The target was a HAD family phosphatase from Pseudoclavibacter.

Target sequence: MSTPTPPEAVCWDLDGTLVDSERYWIESETALITAAGGSWSEREQRACVGAALDVMARHVIAAGVDASVPEVIRAVSAGVSRRYREQGVPWRPGVLALLTTLRDAGVPQAIVTMSHRDTAGHIAEQAPDDVFTTVVSGDQVPFGKPHPAPYETAVARLGVTASRTIAFEDSPTGIASATAAGLLTIGVPCVLDLPAADDHLVWPTLEGVTVADLQGLFRPRPPQAAPQGSGSARSSAGARLHDQATPAEDGTASPTMPHTRETDA

Starting minibinder: MSMATVAQMFLEGLPTKALKDALKDDKKELKKTKKQIKEAEKKVKKSGDSNPDEVLMLRILKIHYDRLKIKIKIAKELLEERAKQ

Co-folded model of the target and the binder:
Amino acid sequence: MSTPTPPEAVCWDLDGTLVDSERYWIESETALITAAGGSWSEREQRACVGAALDVMARHVIAAGVDASVPEVIRAVSAGVSRRYREQGVPWRPGVLALLTTLRDAGVPQAIVTMSHRDTAGHIAEQAPDDVFTTVVSGDQVPFGKPHPAPYETAVARLGVTASRTIAFEDSPTGIASATAAGLLTIGVPCVLDLPAADDHLVWPTLEGVTVADLQGLFRPRPPQAAPQGSGSARSSAGARLHDQATPAEDGTASPTMPHTRETDA
Amino acid sequence: MSMATVAQMFLEGLPTKALKDALKDDKKELKKTKKQIKEAEKKVKKSGDSNPDEVLMLRILKIHYDRLKIKIKIAKELLEERAKQ
């Protein structure tokens, strides 16, 4: 007789996952390009979506910005941070409800983002009280997504078992990072379609998703299992998701579906 | 989704000049990372593997090194293909 258990923790990507912020990134990138006298097409913009920050920066440079990769990353990130403060925090559907129900169920939660700590801290302050235990920002890790370090840092800080921790992501770069860290990874497409694969799930939305849906993803806890990892590691990061735009195919239907569908009207 | 799949997907999208610049930079980073691995291996050996932070850093550096090798290989293959056109 199996006993479902809650996830030991949930790790959240920020841009494209907690918040629908791709517009801020594109606007910041475009503003930098335009100020340099350059331009770029919608196709070139889409090529940056979901890419690692260094790849995004090379597209921006190719579009006419005479700067180093690190300089572009800093400038674009600052523009994104400004847009969050001036235009608000556009939470994705179902996110605020799930953050709250996970907190009320005692599930620790982390932000794991390539954005700078100031941006991630601002977003955490705008969230419901006491939902995030820790924030791993891009400037706090030695290497950003798709390297596993950002998620490994979060798992270590939370003192949890990676294989019993969920990651939510919206991009191939972020999914690669979380799966390489050993997290149960759920893609929630925002701008890019996400392909189904054996190493992650794809859910179309978080609307109506419950803690019970997340519990159903885990095999029964083995008898006498010891808690994994209690180490503490801090590092910096500040990255944005940029992956190739491909139509994502929803994989094999998840055995756990959201229980409640909101009435569209 | 592997790091190799992600690297292939996104390097294909770079213009040729940007891909050449990325290759040059990744080769420099590979040399730097190899030196960092040697330094990290000395620390781990000195402590007899007893310092979890040192062990973790070594693993992180090795993963970064392997990713760079993958990116370099893919970039070279893409540039060779483009040169035949």

All structures and binding effects described here were predicted by a model, and none was measured experimentally.

Trial 1 made G13T in the binder's first helix, and predicted affinity increased greatly. Gly13 had only grazed target His59, whereas threonine hydrogen-bonded to it and rested against target Ala47. A small side chain offering both a hydroxyl and a methyl probably suited this partly polar spot. The variant became the incumbent.

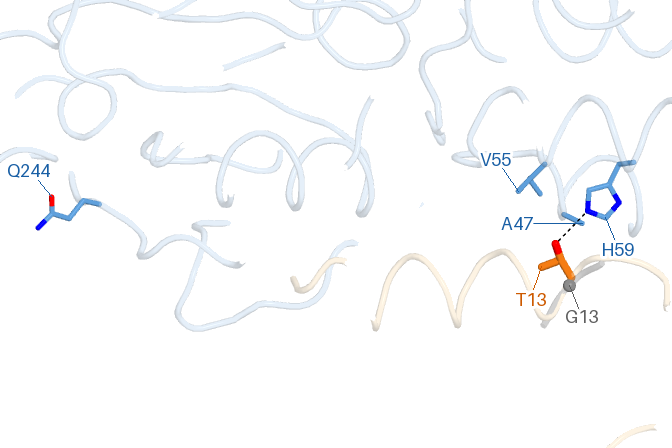
G13T near target Ala47, Val55 and His59, with the old side chain gray, the new one orange and target residues blue. Only one of the repeated predictions is pictured each time, with dashes for its possible hydrogen bonds; the text goes by what most predictions agree on, which may be fewer bonds.

Trial 2 combined T13S with H64Y in the third helix. Predicted binding was much weaker, and both were dropped. In the incumbent, Thr13 met target Ala47 and His59, and binder His64 lay against target Phe143. The variant could not be placed reliably, so its contacts were unknown. Losing threonine's methyl, adding tyrosine's phenol ring, or both could have been responsible.

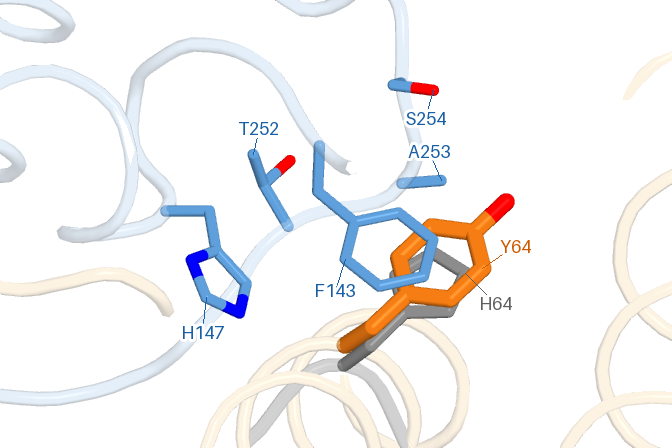
H64Y overlaid on the incumbent's pose, near target Phe143 and His147.

In trial 3, F10M in the first helix decreased predicted affinity. The phenyl ring had covered target Gly50, Ala51 and Val55, while methionine kept only Val55. The binder also moved, and its Met3 lost target Pro146. Reduced coverage of this small nonpolar patch may have contributed to the decrease. Phe10 stayed.

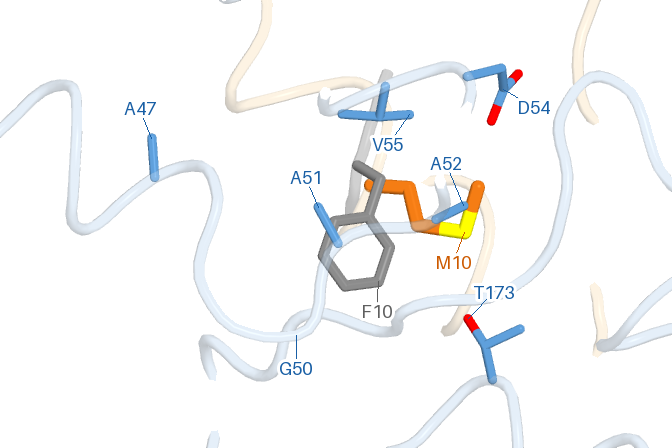
F10M beside target Gly50, Ala51 and Val55.

Trial 4, M3I in the first helix, left predicted affinity about the same. Methionine had touched target Pro146, Asp250 and Gly251, but isoleucine found no lasting partner. As the binder repositioned, its Arg67 reached target His147, possibly offsetting the loss. The incumbent stood.

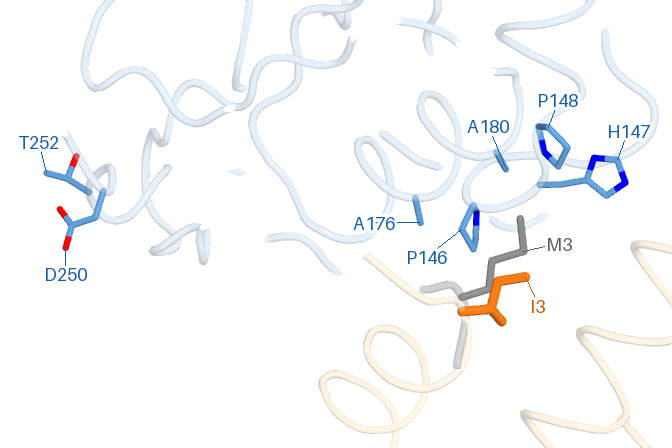
M3I with target Pro146, His147 and Asp250.

Trial 5 paired L14W, in the loop after the first helix, with H64V. Predicted affinity decreased sharply, and neither was kept. Binder Leu14 had sat among target Val55, Arg58 and His59, and binder His64 against target Phe143. No dependable pose emerged for the variant. Crowding by tryptophan and lost contact from the short, branched valine were both plausible, but could not be separated.

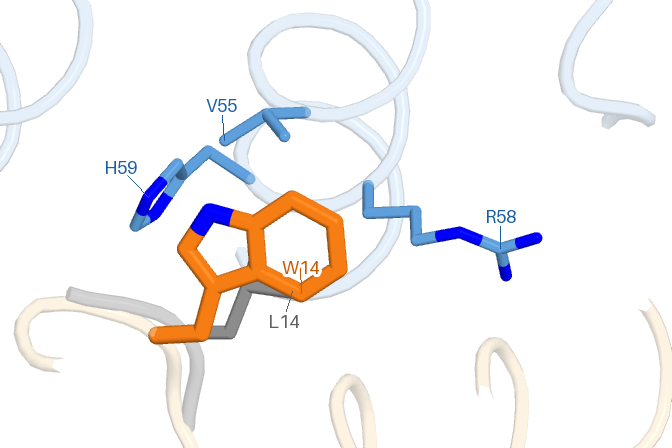
L14W superimposed on the incumbent's pose, beside target Val55, Arg58 and His59.

Trial 6 introduced R67Y in the third helix and gave much stronger predicted binding. Arginine had contacted target Pro146 and Thr252, and tyrosine retained only Pro146. Binder Val6 also reached that proline, while binder Leu14 lost target Val55. Aromatic faces stack well against proline rings, so a better chemical match may explain the gain. R67Y joined G13T in the incumbent.

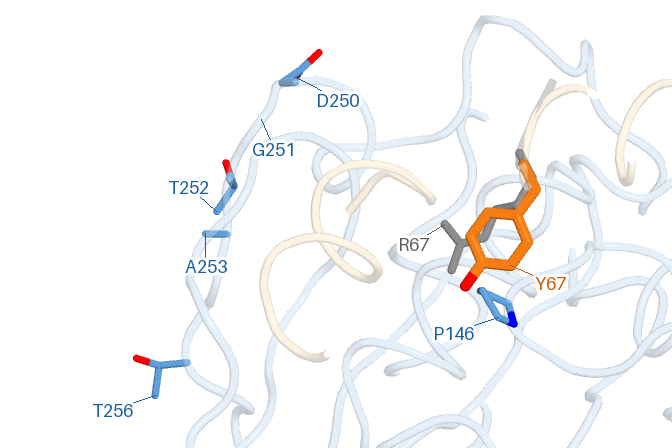
R67Y near target Pro146 and Thr252.

Trial 7 made A18Y and E29F in the second helix, and predicted binding was weaker. Ala18 had skimmed target Arg58 and Ala62, and its replacement leaned on target Ile61 and Ala62. Binder Glu29 had marginal contact with target Phe143, and phenylalanine there held no steady contact. The binder shifted and its Pro15 lost Ala62, so tyrosine may have displaced an existing interaction, although neither change was isolated. Both were discarded.

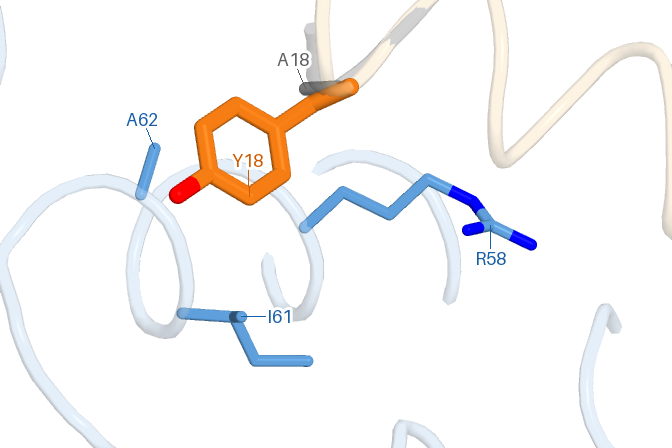
A18Y with target Arg58, Ile61 and Ala62.

With H64W in trial 8, predicted affinity was essentially unchanged. Tryptophan preserved histidine's contact with target Phe143 and added target His147, to no evident benefit. His64 was retained. Tolerance of so large a ring suggested that bulk at this position was not by itself the trouble in trial 2.

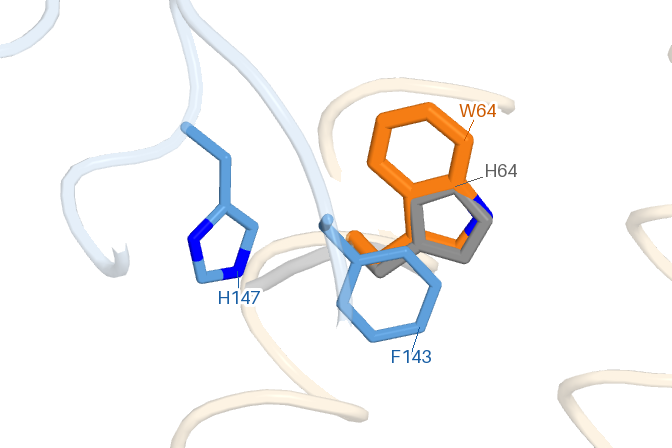
H64W beside target Phe143 and His147.

Trial 9 tested L61F in the third helix, with no appreciable effect on predicted binding. Leucine and phenylalanine both lay against target Phe143, so an aliphatic side chain apparently served as well as an aromatic one. Leu61 remained.

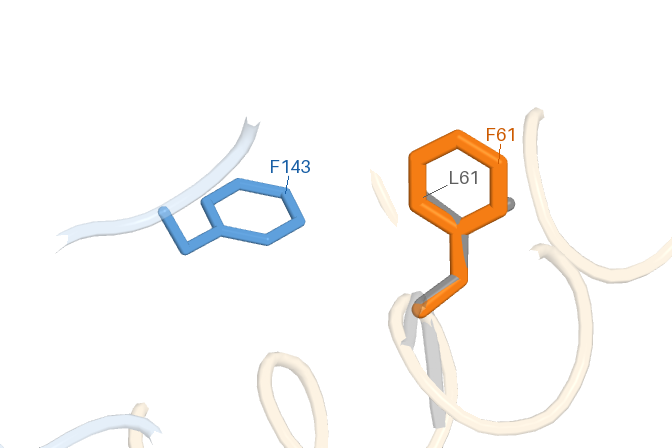
L61F next to target Phe143.

Trial 10 combined S2T, near the amino terminus, with I60W in the third helix. Predicted affinity increased, and both entered the incumbent. Binder residue 2 only brushed target Ala176 before and after. Trp60 kept isoleucine's contacts with target Pro142, Phe143 and His147, including the backbone hydrogen bond to His147, and added contact with target Ala149 and a hydrogen bond to target Glu152. In the adjusted pose, binder Met57 gained target Pro142, while binder Met1 and Val6 lost target His200 and Pro146, respectively. The broad indole ring seemed the likelier contributor, but it was not tested alone.

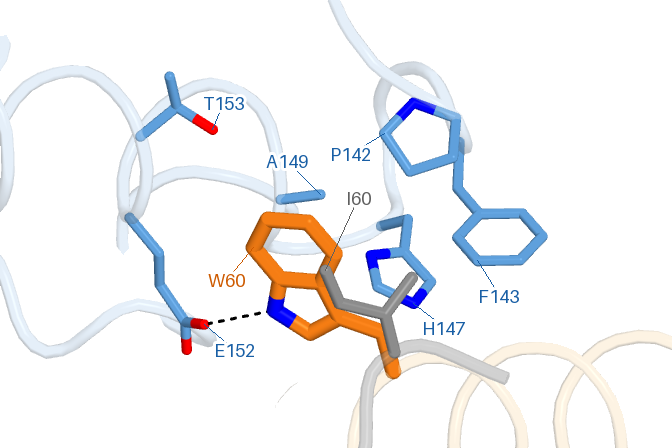
I60W among target Pro142, Phe143, His147, Ala149 and Glu152.

In trial 11, V6A in the first helix and R59Y in the third left predicted binding roughly level. Valine had touched target Pro172 and Thr173, and alanine kept only Pro172. Tyrosine replaced arginine's salt bridge to target Glu152 with a hydrogen bond. The binder resettled, bringing its Phe10 to target Pro172 and its Leu14 to target Val55, perhaps in compensation. Neither change was adopted.

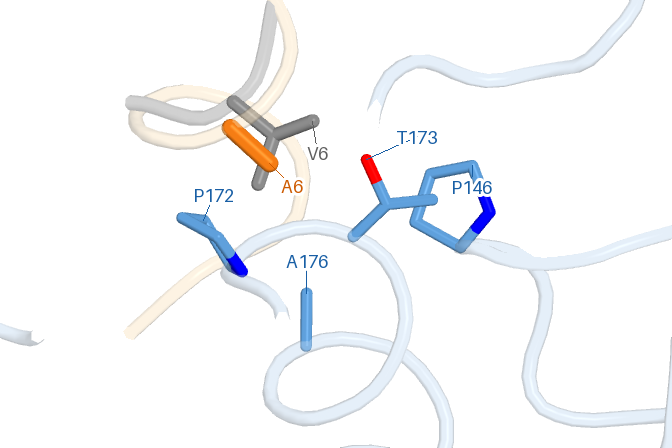
V6A near target Pro172 and Thr173.

Trial 12 made L14V and W60F, and predicted affinity held about steady. The pose moved, and the shorter valine only grazed target Val55, Arg58 and His59, where leucine had pressed against the latter two. Binder Phe60 covered the same residues as tryptophan and kept the backbone hydrogen bond, but touched target Glu152 without bonding to it. This suggested that the indole's hydrogen bond was dispensable, though the pairing left some doubt. The incumbent was kept.

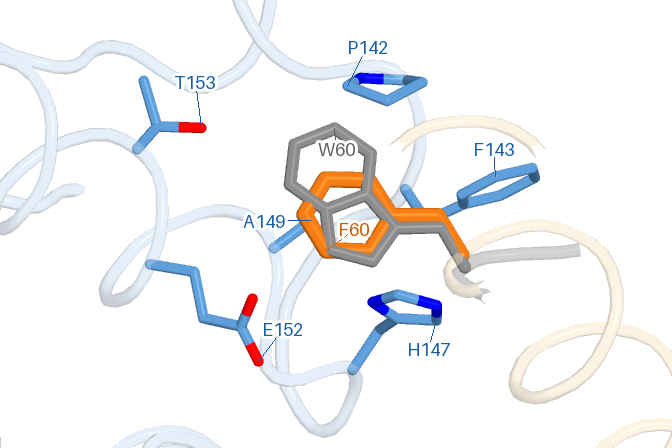
W60F with target Pro142, Phe143, His147, Ala149 and Glu152.

M3Y, in trial 13, made little difference to predicted binding. Methionine had rested on target Pro146 and His147. Tyrosine contacted target Pro146, Ala176, Asp250 and Thr252, hydrogen-bonded to the Pro146 backbone and used its own backbone to bond to Asp250. However, the binder moved and its Lys71 lost a salt bridge to target Asp54, which may have cancelled those gains. Met3 stayed.

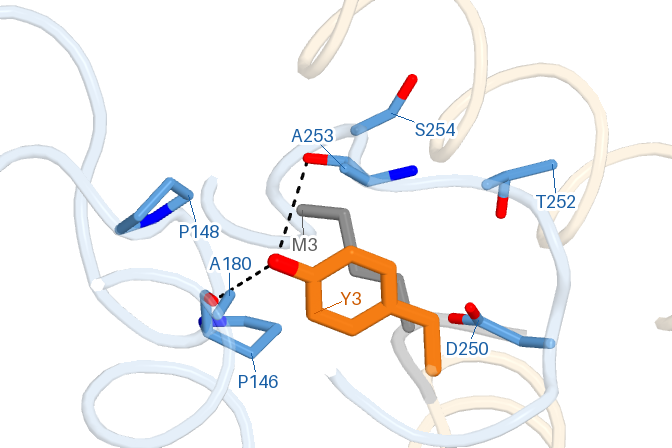
M3Y beside target Pro146, Asp250 and Thr252.

Trial 14 placed D21K in the second helix, and predicted affinity was similar to the incumbent's. Although the pose altered, both side chains made only glancing contact with target Arg58, probably too little for the charge reversal to matter. The change was not kept.

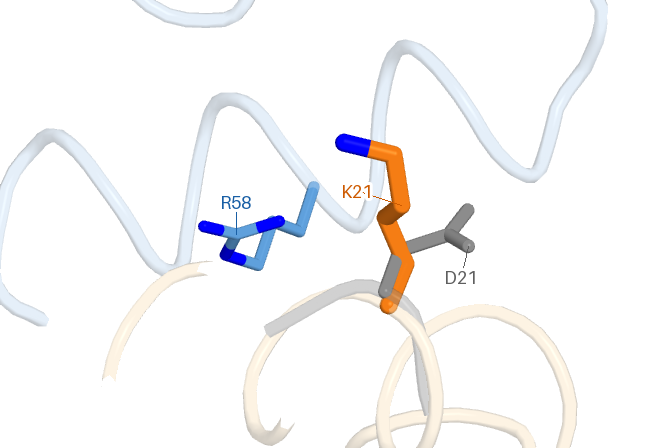
D21K near target Arg58.

Trial 15 combined F10M with D21E and left predicted binding about as strong as before. Binder Met10 lost target Gly50 but kept Ala51 and Val55, and binder residue 21 stayed at the fringe of target Arg58. With the binder repositioned, its Met1 and Val6 regained target His200 and Pro146, while its Thr13 and Pro15 lost target Ala47 and Ala62. Methionine had not held Ala51 in trial 3, so its cost may have depended on the surrounding sequence and pose. Neither change was carried forward.

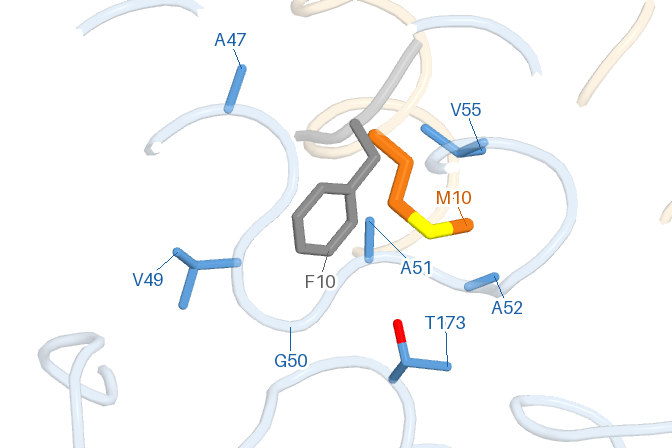
F10M with target Ala47, Gly50, Ala51 and Val55.

The best design was the incumbent from trial 10, carrying S2T, G13T, I60W and R67Y. Its predicted binding was much stronger than the starting design's, and its interface was modelled with confidence.

Final sequence: MTMATVAQMFLETLPTKALKDALKDDKKELKKTKKQIKEAEKKVKKSGDSNPDEVLMLRWLKIHYDYLKIKIKIAKELLEERAKQ

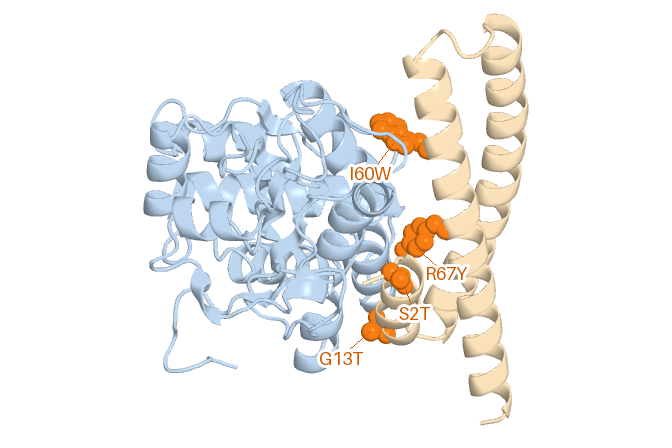
The final complex, with the target pale blue, the binder pale orange and side chains that differ from the start as orange spheres.

Overall, the predictions favored threonine at binder position 13, matching target Ala47 and His59, and tyrosine at 67, against target Pro146. They also appeared to favor a large aromatic residue at 60, spanning target Pro142, Phe143, His147 and Ala149. Phenylalanine was the more dependable choice at binder position 10, over target Gly50, Ala51 and Val55. Around these positions, nonpolar binder residues Met1, Val6 and Met9 covered target Pro172, while binder Asp25, Arg59 and Lys71 formed salt bridges with target Arg58, Glu152 and Asp54, respectively.

The predictions gave no reward for larger aromatic side chains at binder positions 3, 61 or 64, or for reversing the charge at 21. They disfavored A18Y with E29F, and most strongly T13S with H64Y and L14W with H64V, each of which was judged only as a pair.